# Minibinder design against molybdopterin synthase sulfur carrier subunit

The target is the molybdopterin synthase sulfur carrier subunit from Alphaproteobacteria.

Target sequence: MPETTRTLHILYFAWLRERVGRSEEELDVPDRVRTVADLIEHLASRDVAHETAFQNRRTVRCAVNQEFAHPLTELQTGDEVAFFPPVTGG

Starting binder sequence: MSKREKKKIIRDLLRKMVKDGREYQKKHKGETISAIDFLDEFVEKNKVSKEEEKIIRDFFKKRAKNKIIKADEKNEELEDYLYILLVSVYSQ

Backbone model:
Amino acid sequence: MPETTRTLHILYFAWLRERVGRSEEELDVPDRVRTVADLIEHLASRDVAHETAFQNRRTVRCAVNQEFAHPLTELQTGDEVAFFPPVTGG
Amino acid sequence: MSKREKKKIIRDLLRKMVKDGREYQKKHKGETISAIDFLDEFVEKNKVSKEEEKIIRDFFKKRAKNKIIKADEKNEELEDYLYILLVSVYSQ
């Protein structure tokens, strides 16, 4: 049997977009990638661009399906996962 | 109208604004962009009802009254700002 995977739509905003080199991607992750924290670890292991983008976790916020997410938020196939910097003042 | 109904209207409009904001910024590349100027064009282009317009303008007045996207800062775009506003609606 092929491995089951979770298909995610990942969005990168602001300096994350610049550092990763793209604004979005669709990614199949193994079932063991269950939470936002797992996803960040998975992304950071892909290449130097992602590793650098996620190196300082305090500079990265996450939303799942347009709601702020916790590192322990669980992911499902079809989820939109957005990464962006913390809001700066207006 | 209830708080829940207003939230839904704001959220639905912001989703459309995120899409339109990317194209707006492309058309205004090299220019300083005002969130309010974008909102004015968005309301007219999408024929937003008077009721919805009042709701979204009140929302922007509290959060984005003076928000400017500077032309020389490539790491923040109108789309980024609008997406963050959209996410913030769920936190209220």

Nothing here is measured experimentally; all structures and binding effects are computational predictions.

Trial 1. Put simply, D80E is predicted to make the binder stick to the target less tightly. Asp80, in the binder's fourth helix, rests against target Phe13 and Ala14, hydrogen-bonds to the Ala14 backbone and forms a salt bridge with target Arg17. With glutamate there, the binder cannot be placed reliably. The charge is unchanged, so the extra methylene may carry the carboxylate past its partners. The starting design remains the baseline.

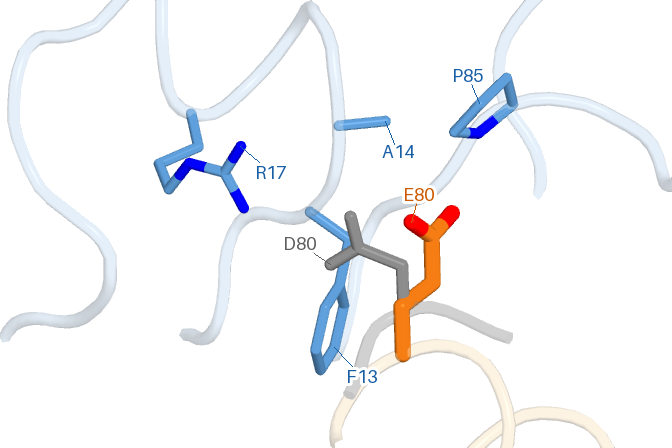
D80E, with the old side chain in gray, the new one in orange and target Phe13, Ala14, Arg17 and Pro85 in blue. Only one of the repeated predictions is pictured each time, with dashes for its possible hydrogen bonds; some don't hold up in repeat predictions, and the text doesn't count them.

Trial 2. Were the binder to take on R15E, the expected result would be weaker binding. Arg15, in the binder's first helix, lies against target Gln66 and hydrogen-bonds to it, whereas the variant has no dependable binding mode. Glutamate is shorter and cannot donate a hydrogen bond when charged, which probably costs it this link.

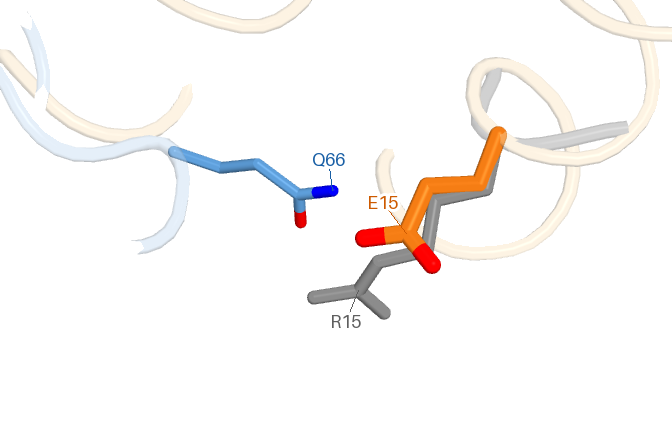
R15E laid onto the earlier design's pose, beside target Gln66.

Trial 3. Against the baseline, the V87D variant loses heavily on predicted affinity. Binder Val87, in the fourth helix, nestles among target Ala63, Gln66, Glu67 and Phe68. With aspartate, no convincing complex emerges. A likely reason is that the carboxylate would have to shed water to enter a partly nonpolar site, next to the already negative Glu67.

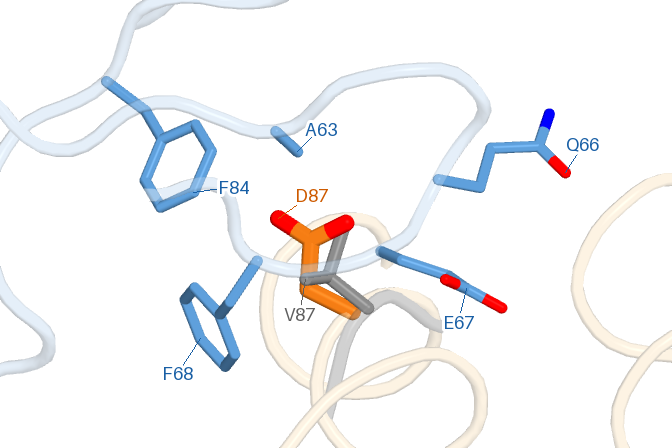
V87D laid onto the earlier design's pose, among target Ala63, Gln66, Glu67, Phe68 and Phe84.

Trial 4. It seems that D80V, placed in the baseline, matters little for predicted binding. Valine gives up the aspartate's contacts with target Phe13, Ala14 and Arg17 and leans on target Pro85 as the binder shifts. Binder Glu79 now pairs with Arg17 and binder Tyr83 reaches target Phe84, although binder Arg22 comes close to the like-charged Arg17. The gains may roughly offset the losses, and the swap is not kept.

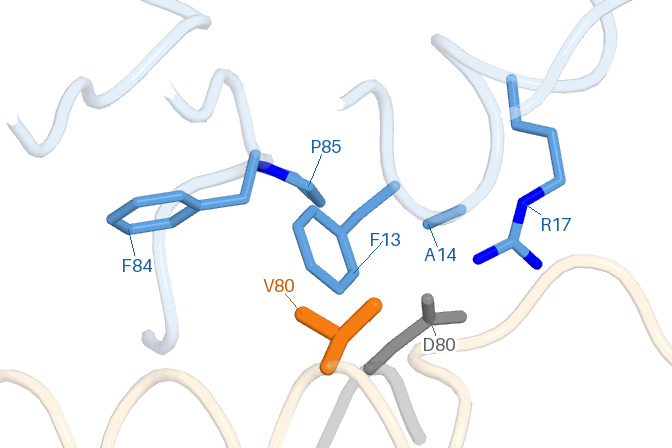
D80V with target Phe13, Ala14, Arg17, Phe84 and Pro85.

Trial 5. In short, R22F loosens the binder's predicted hold on the target. Arg22, in the binder's first helix, has no consistent partner on the target in the baseline, yet the phenylalanine variant's placement is uncertain. The contacts do not explain this result.

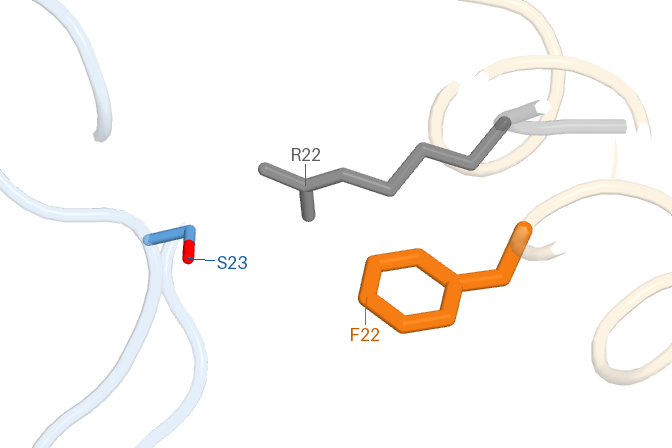
R22F near target Ser23.

Trial 6. If the binder took on D80N, modelled binding would stay about the same. The neutral amide loses the salt bridge and backbone hydrogen bond, and only grazes target Phe13, Ala14, Phe84, Pro85 and Val87. As with valine, the binder shifts, bringing its Tyr83 onto target Phe84 and its Arg22 near target Arg17. The charge at position 80 thus appears dispensable when the binder can settle another way. The baseline keeps Asp80.

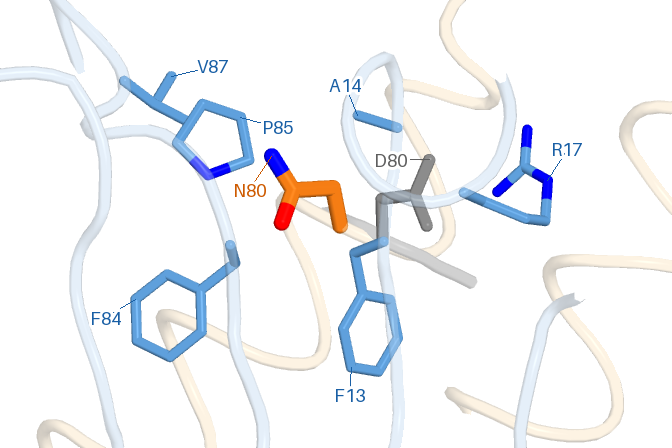
D80N with target Phe13, Ala14, Arg17, Phe84, Pro85 and Val87.

Trial 7. Compared with the baseline, the D80G variant loses on computed affinity. Glycine has no side chain to offer target Phe13, Ala14 or Arg17, and no well-defined complex is found. Since valine and asparagine are tolerated, the lost charge alone is an unlikely cause. Glycine may also leave a gap and make the fourth helix less stable.

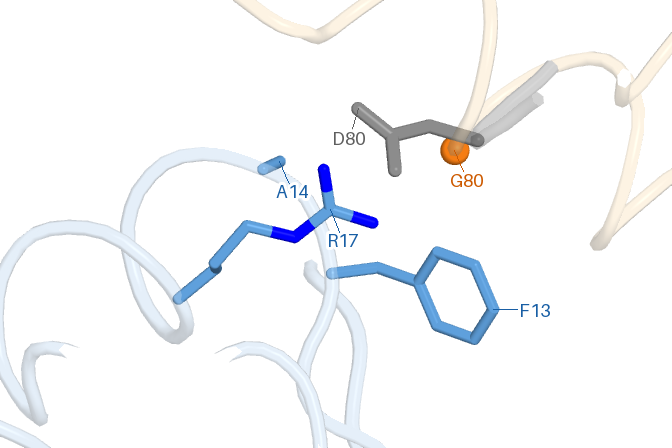
D80G with target Phe13, Ala14 and Arg17.

Trial 8. Placed in the baseline, Y90F seems inconsequential for modelled binding. Tyr90, in the loop after the binder's fourth helix, lies against target Gln66 and Glu67, and phenylalanine retains only the Glu67 contact. This suggests that the hydroxyl and the contact with Gln66 add little here. The swap is not carried forward.

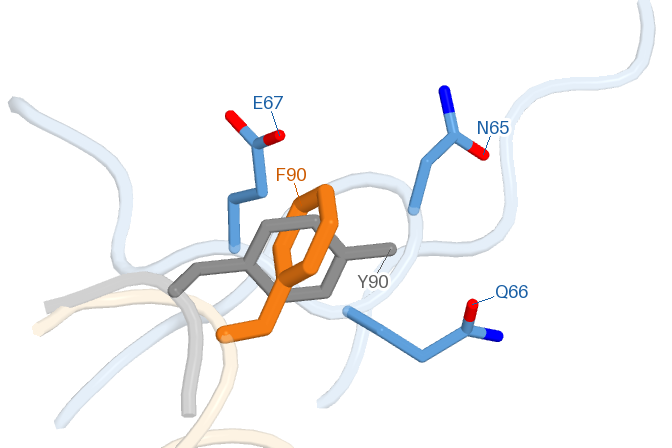
Y90F beside target Asn65, Gln66 and Glu67.

Trial 9. Put simply, V87P is expected to make the binder hold the target less tightly. Valine's fit against target Ala63, Gln66, Glu67 and Phe68 gives way to an unresolved binding mode. Proline is nonpolar too, but it lacks the backbone NH that a helix uses for hydrogen bonding, so it may distort the turn facing this patch.

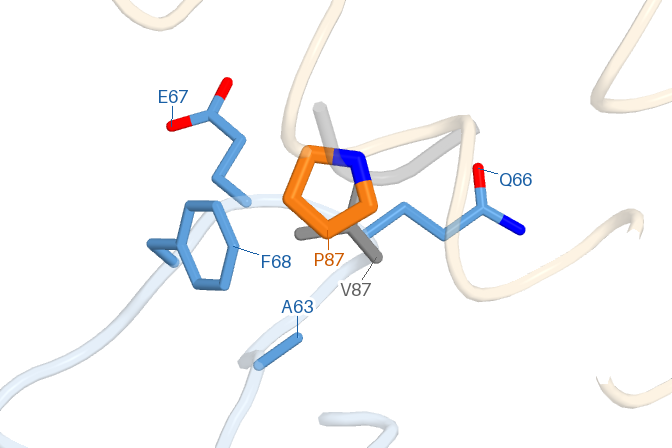
V87P among target Ala63, Gln66, Glu67 and Phe68.

Trial 10. Were the binder to take on Y90N, the predicted result would be an improvement in binding. Asparagine keeps the tyrosine's contacts with target Gln66 and Glu67 and adds a hydrogen bond to the Gln66 backbone. Next door, binder Ser91 gains a hydrogen bond to the backbone of target Phe68. Replacing the ring with a smaller polar group plausibly lets the binder's tail fit this target loop better. Y90N enters the baseline.

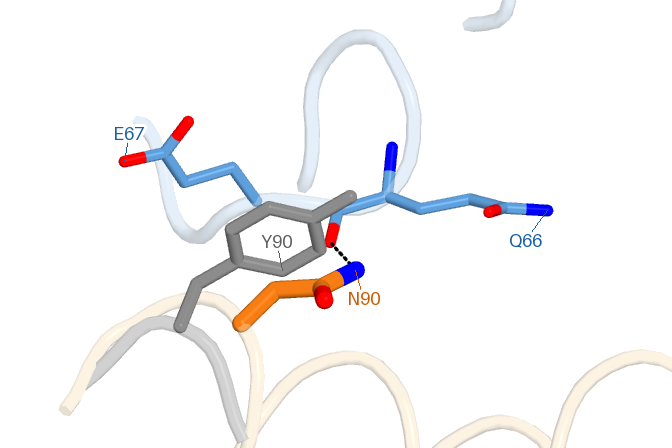
Y90N beside target Gln66 and Glu67.

Trial 11. Against the new baseline, the I84E variant loses on predicted affinity. Ile84, in the binder's fourth helix, presses against target Phe84 and Val87, while glutamate only brushes the latter. A charged group is probably a poor match for these two nonpolar side chains. Binder Glu76 picks up a salt bridge with target Arg17, but apparently this does not make up the difference.

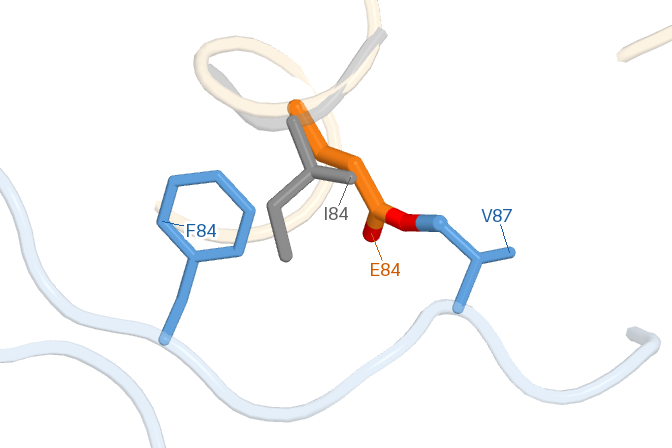
I84E with target Phe84 and Val87.

Trial 12. It seems that V87I, placed in the baseline, is unfavorable to computed binding. Isoleucine keeps valine's contacts with target Ala63, Gln66, Glu67 and Phe68 and also reaches target Phe84, so the contacts alone do not account for the loss. One possibility is that the extra carbon crowds a site that valine already fills.

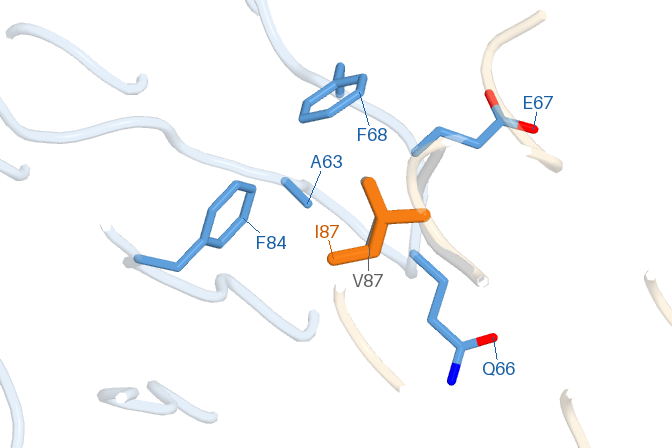
V87I among target Ala63, Gln66, Glu67, Phe68 and Phe84.

Trial 13. In plain terms, Y83K is predicted to make the binder stick far less tightly. From the fourth helix, binder Tyr83 lays its ring against target Leu11, Phe13, Gln66 and Ala82 and hydrogen-bonds to target Glu80. The lysine variant finds no reliable position on the target. Lysine could in principle pair with Glu80, but its thin, flexible chain probably cannot replace the ring's broad nonpolar surface.

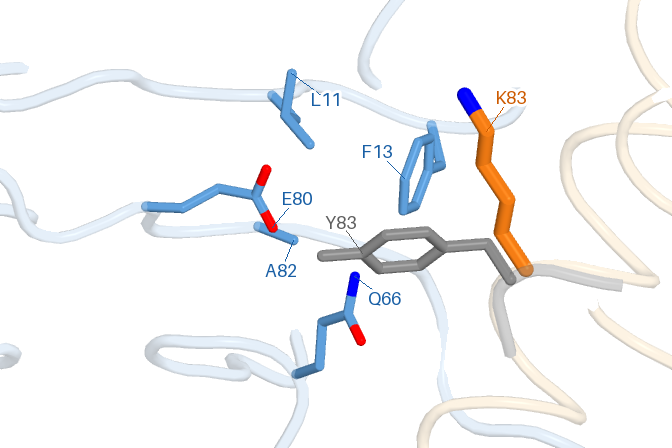
Y83K with target Leu11, Phe13, Gln66, Glu80 and Ala82.

Trial 14. If the binder took on E79W, modelled binding would improve. Glu79, in the binder's fourth helix, touches target Phe13 in the starting design but has no lasting contact in the current baseline. Tryptophan lies against both Leu11 and Phe13 of the target, and its large ring likely covers nonpolar surface that glutamate suits poorly. Elsewhere, binder Arg22 gains a salt bridge with target Glu24 and binder Tyr83 settles against target Glu80, while binder Asn90 stops resting on target Gln66 but keeps its hydrogen bond. E79W joins Y90N in the baseline.

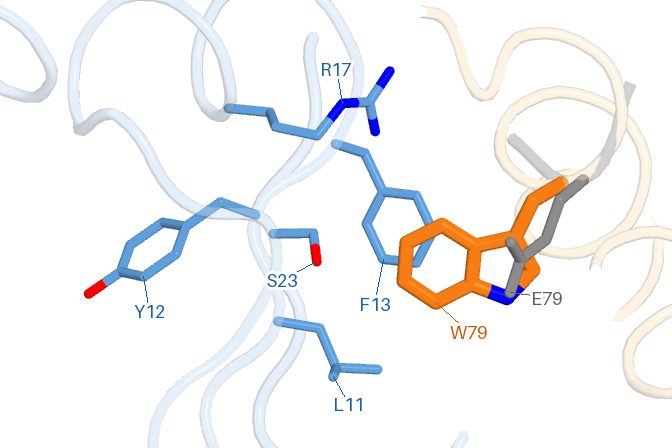
E79W with target Leu11, Tyr12, Phe13, Arg17 and Ser23.

Trial 15. Against the baseline, the I84V variant roughly ties on predicted affinity. The shorter side chain loses touch with target Phe84 and only skims target Val87, while binder Asn90 again rests on target Gln66. Glutamate gives up the same contacts and fares worse against its own baseline, which suggests that nonpolar character matters more here than full reach. Ile84 stays.

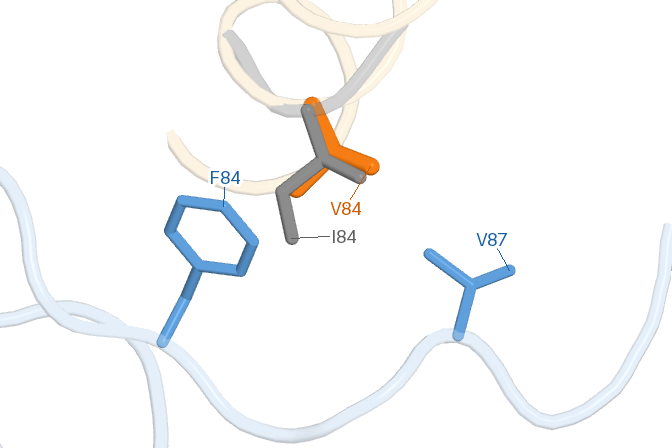
I84V with target Phe84 and Val87.

Trial 16. Placed in the baseline, Y83Q appears strongly unfavorable to predicted binding. Tyrosine contacts target Leu11, Phe13, Gln66 and Ala82 as well as its hydrogen-bond partner, target Glu80, and with glutamine the complex is poorly defined. Glutamine and lysine can both donate hydrogen bonds, so their shared outcome points to the aromatic ring's bulk and reach as the likely requirement.

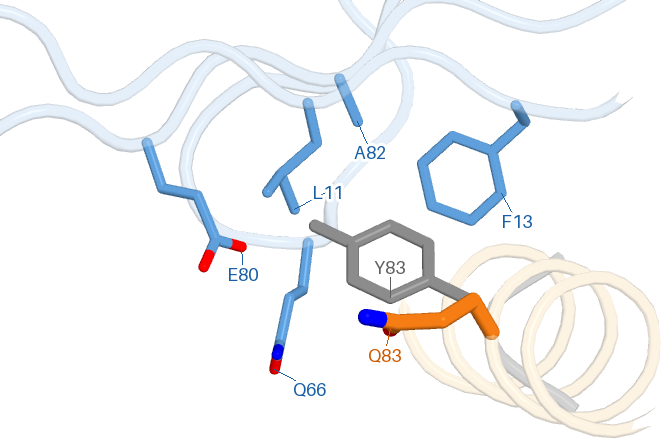
Y83Q with target Leu11, Phe13, Gln66, Glu80 and Ala82.

Trial 17. Put simply, N90K is predicted to make the binder stick more tightly. Lysine gives up asparagine's hydrogen bond to the target Gln66 backbone and makes only glancing contact with target Glu67. Binder Ser91 also lets go of target Phe68, and binder Val87 of Glu67. The gains lie in the binder's first helix, where Arg11 bonds to the Gln66 backbone and forms a salt bridge with Glu67, and Arg15 regains its hydrogen bond to Gln66. Lysine's own contacts do not explain the result, though it may free that backbone for Arg11 while adding positive charge near Glu67. The swap is kept.

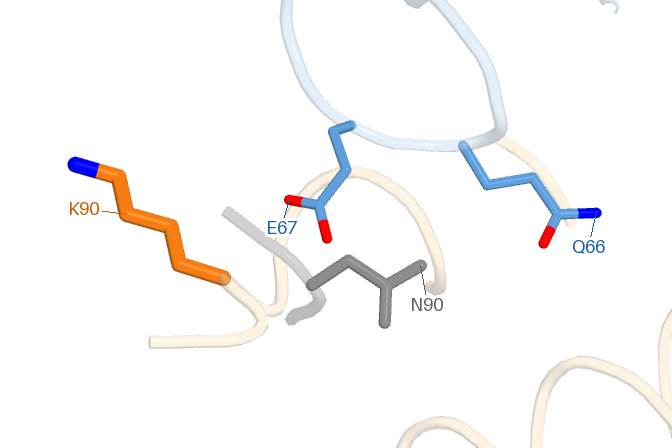
N90K beside target Gln66 and Glu67.

The best design overall carries E79W and Y90K, the latter reached by way of Asn90. It is predicted to bind far better than the starting design, and its interface is modelled with confidence.

Final binder sequence: MSKREKKKIIRDLLRKMVKDGREYQKKHKGETISAIDFLDEFVEKNKVSKEEEKIIRDFFKKRAKNKIIKADEKNEELWDYLYILLVSVKSQ

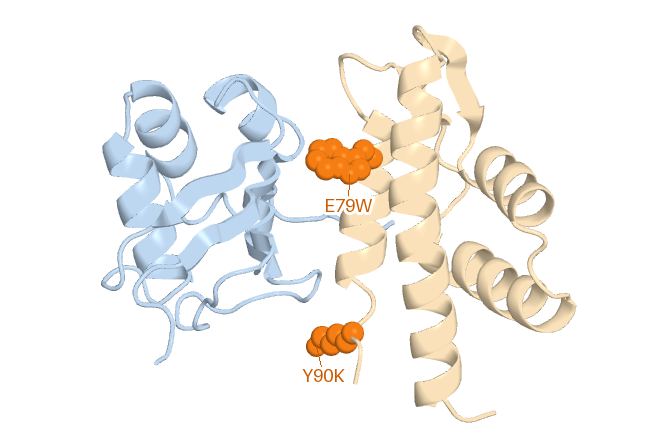
The whole final complex, with the target in pale blue, the binder in pale orange and the side chains that differ from the start as orange spheres.

The predictions favor a binder whose fourth helix presents a mostly nonpolar face to the target. Binder Tyr83 and Trp79 supply aromatic rings for target Leu11 and Phe13, with the tyrosine also bonding to target Glu80. Binder position 87 does best with a compact valine against target Ala63, Gln66 and Phe68, and position 84 accepts isoleucine or valine. At binder position 80, aspartate fits the target's Ala14 backbone and Arg17, although valine and asparagine do about as well in a shifted arrangement.

Around this core, the predictions favor positive, hydrogen-bonding side chains: binder Arg11 and Arg15 at the target loop holding Gln66 and Glu67, and binder Arg22 at target Ser23 and Glu24. Binder position 90 prefers asparagine to an aromatic ring, and lysine does better still with Trp79 present. The costliest predicted changes to the binder are replacing the ring at 83 with a flexible polar chain and putting aspartate at 87. The predictions also advise against isoleucine or proline at 87, glutamate at 15, 80 or 84, glycine at 80 and phenylalanine at 22.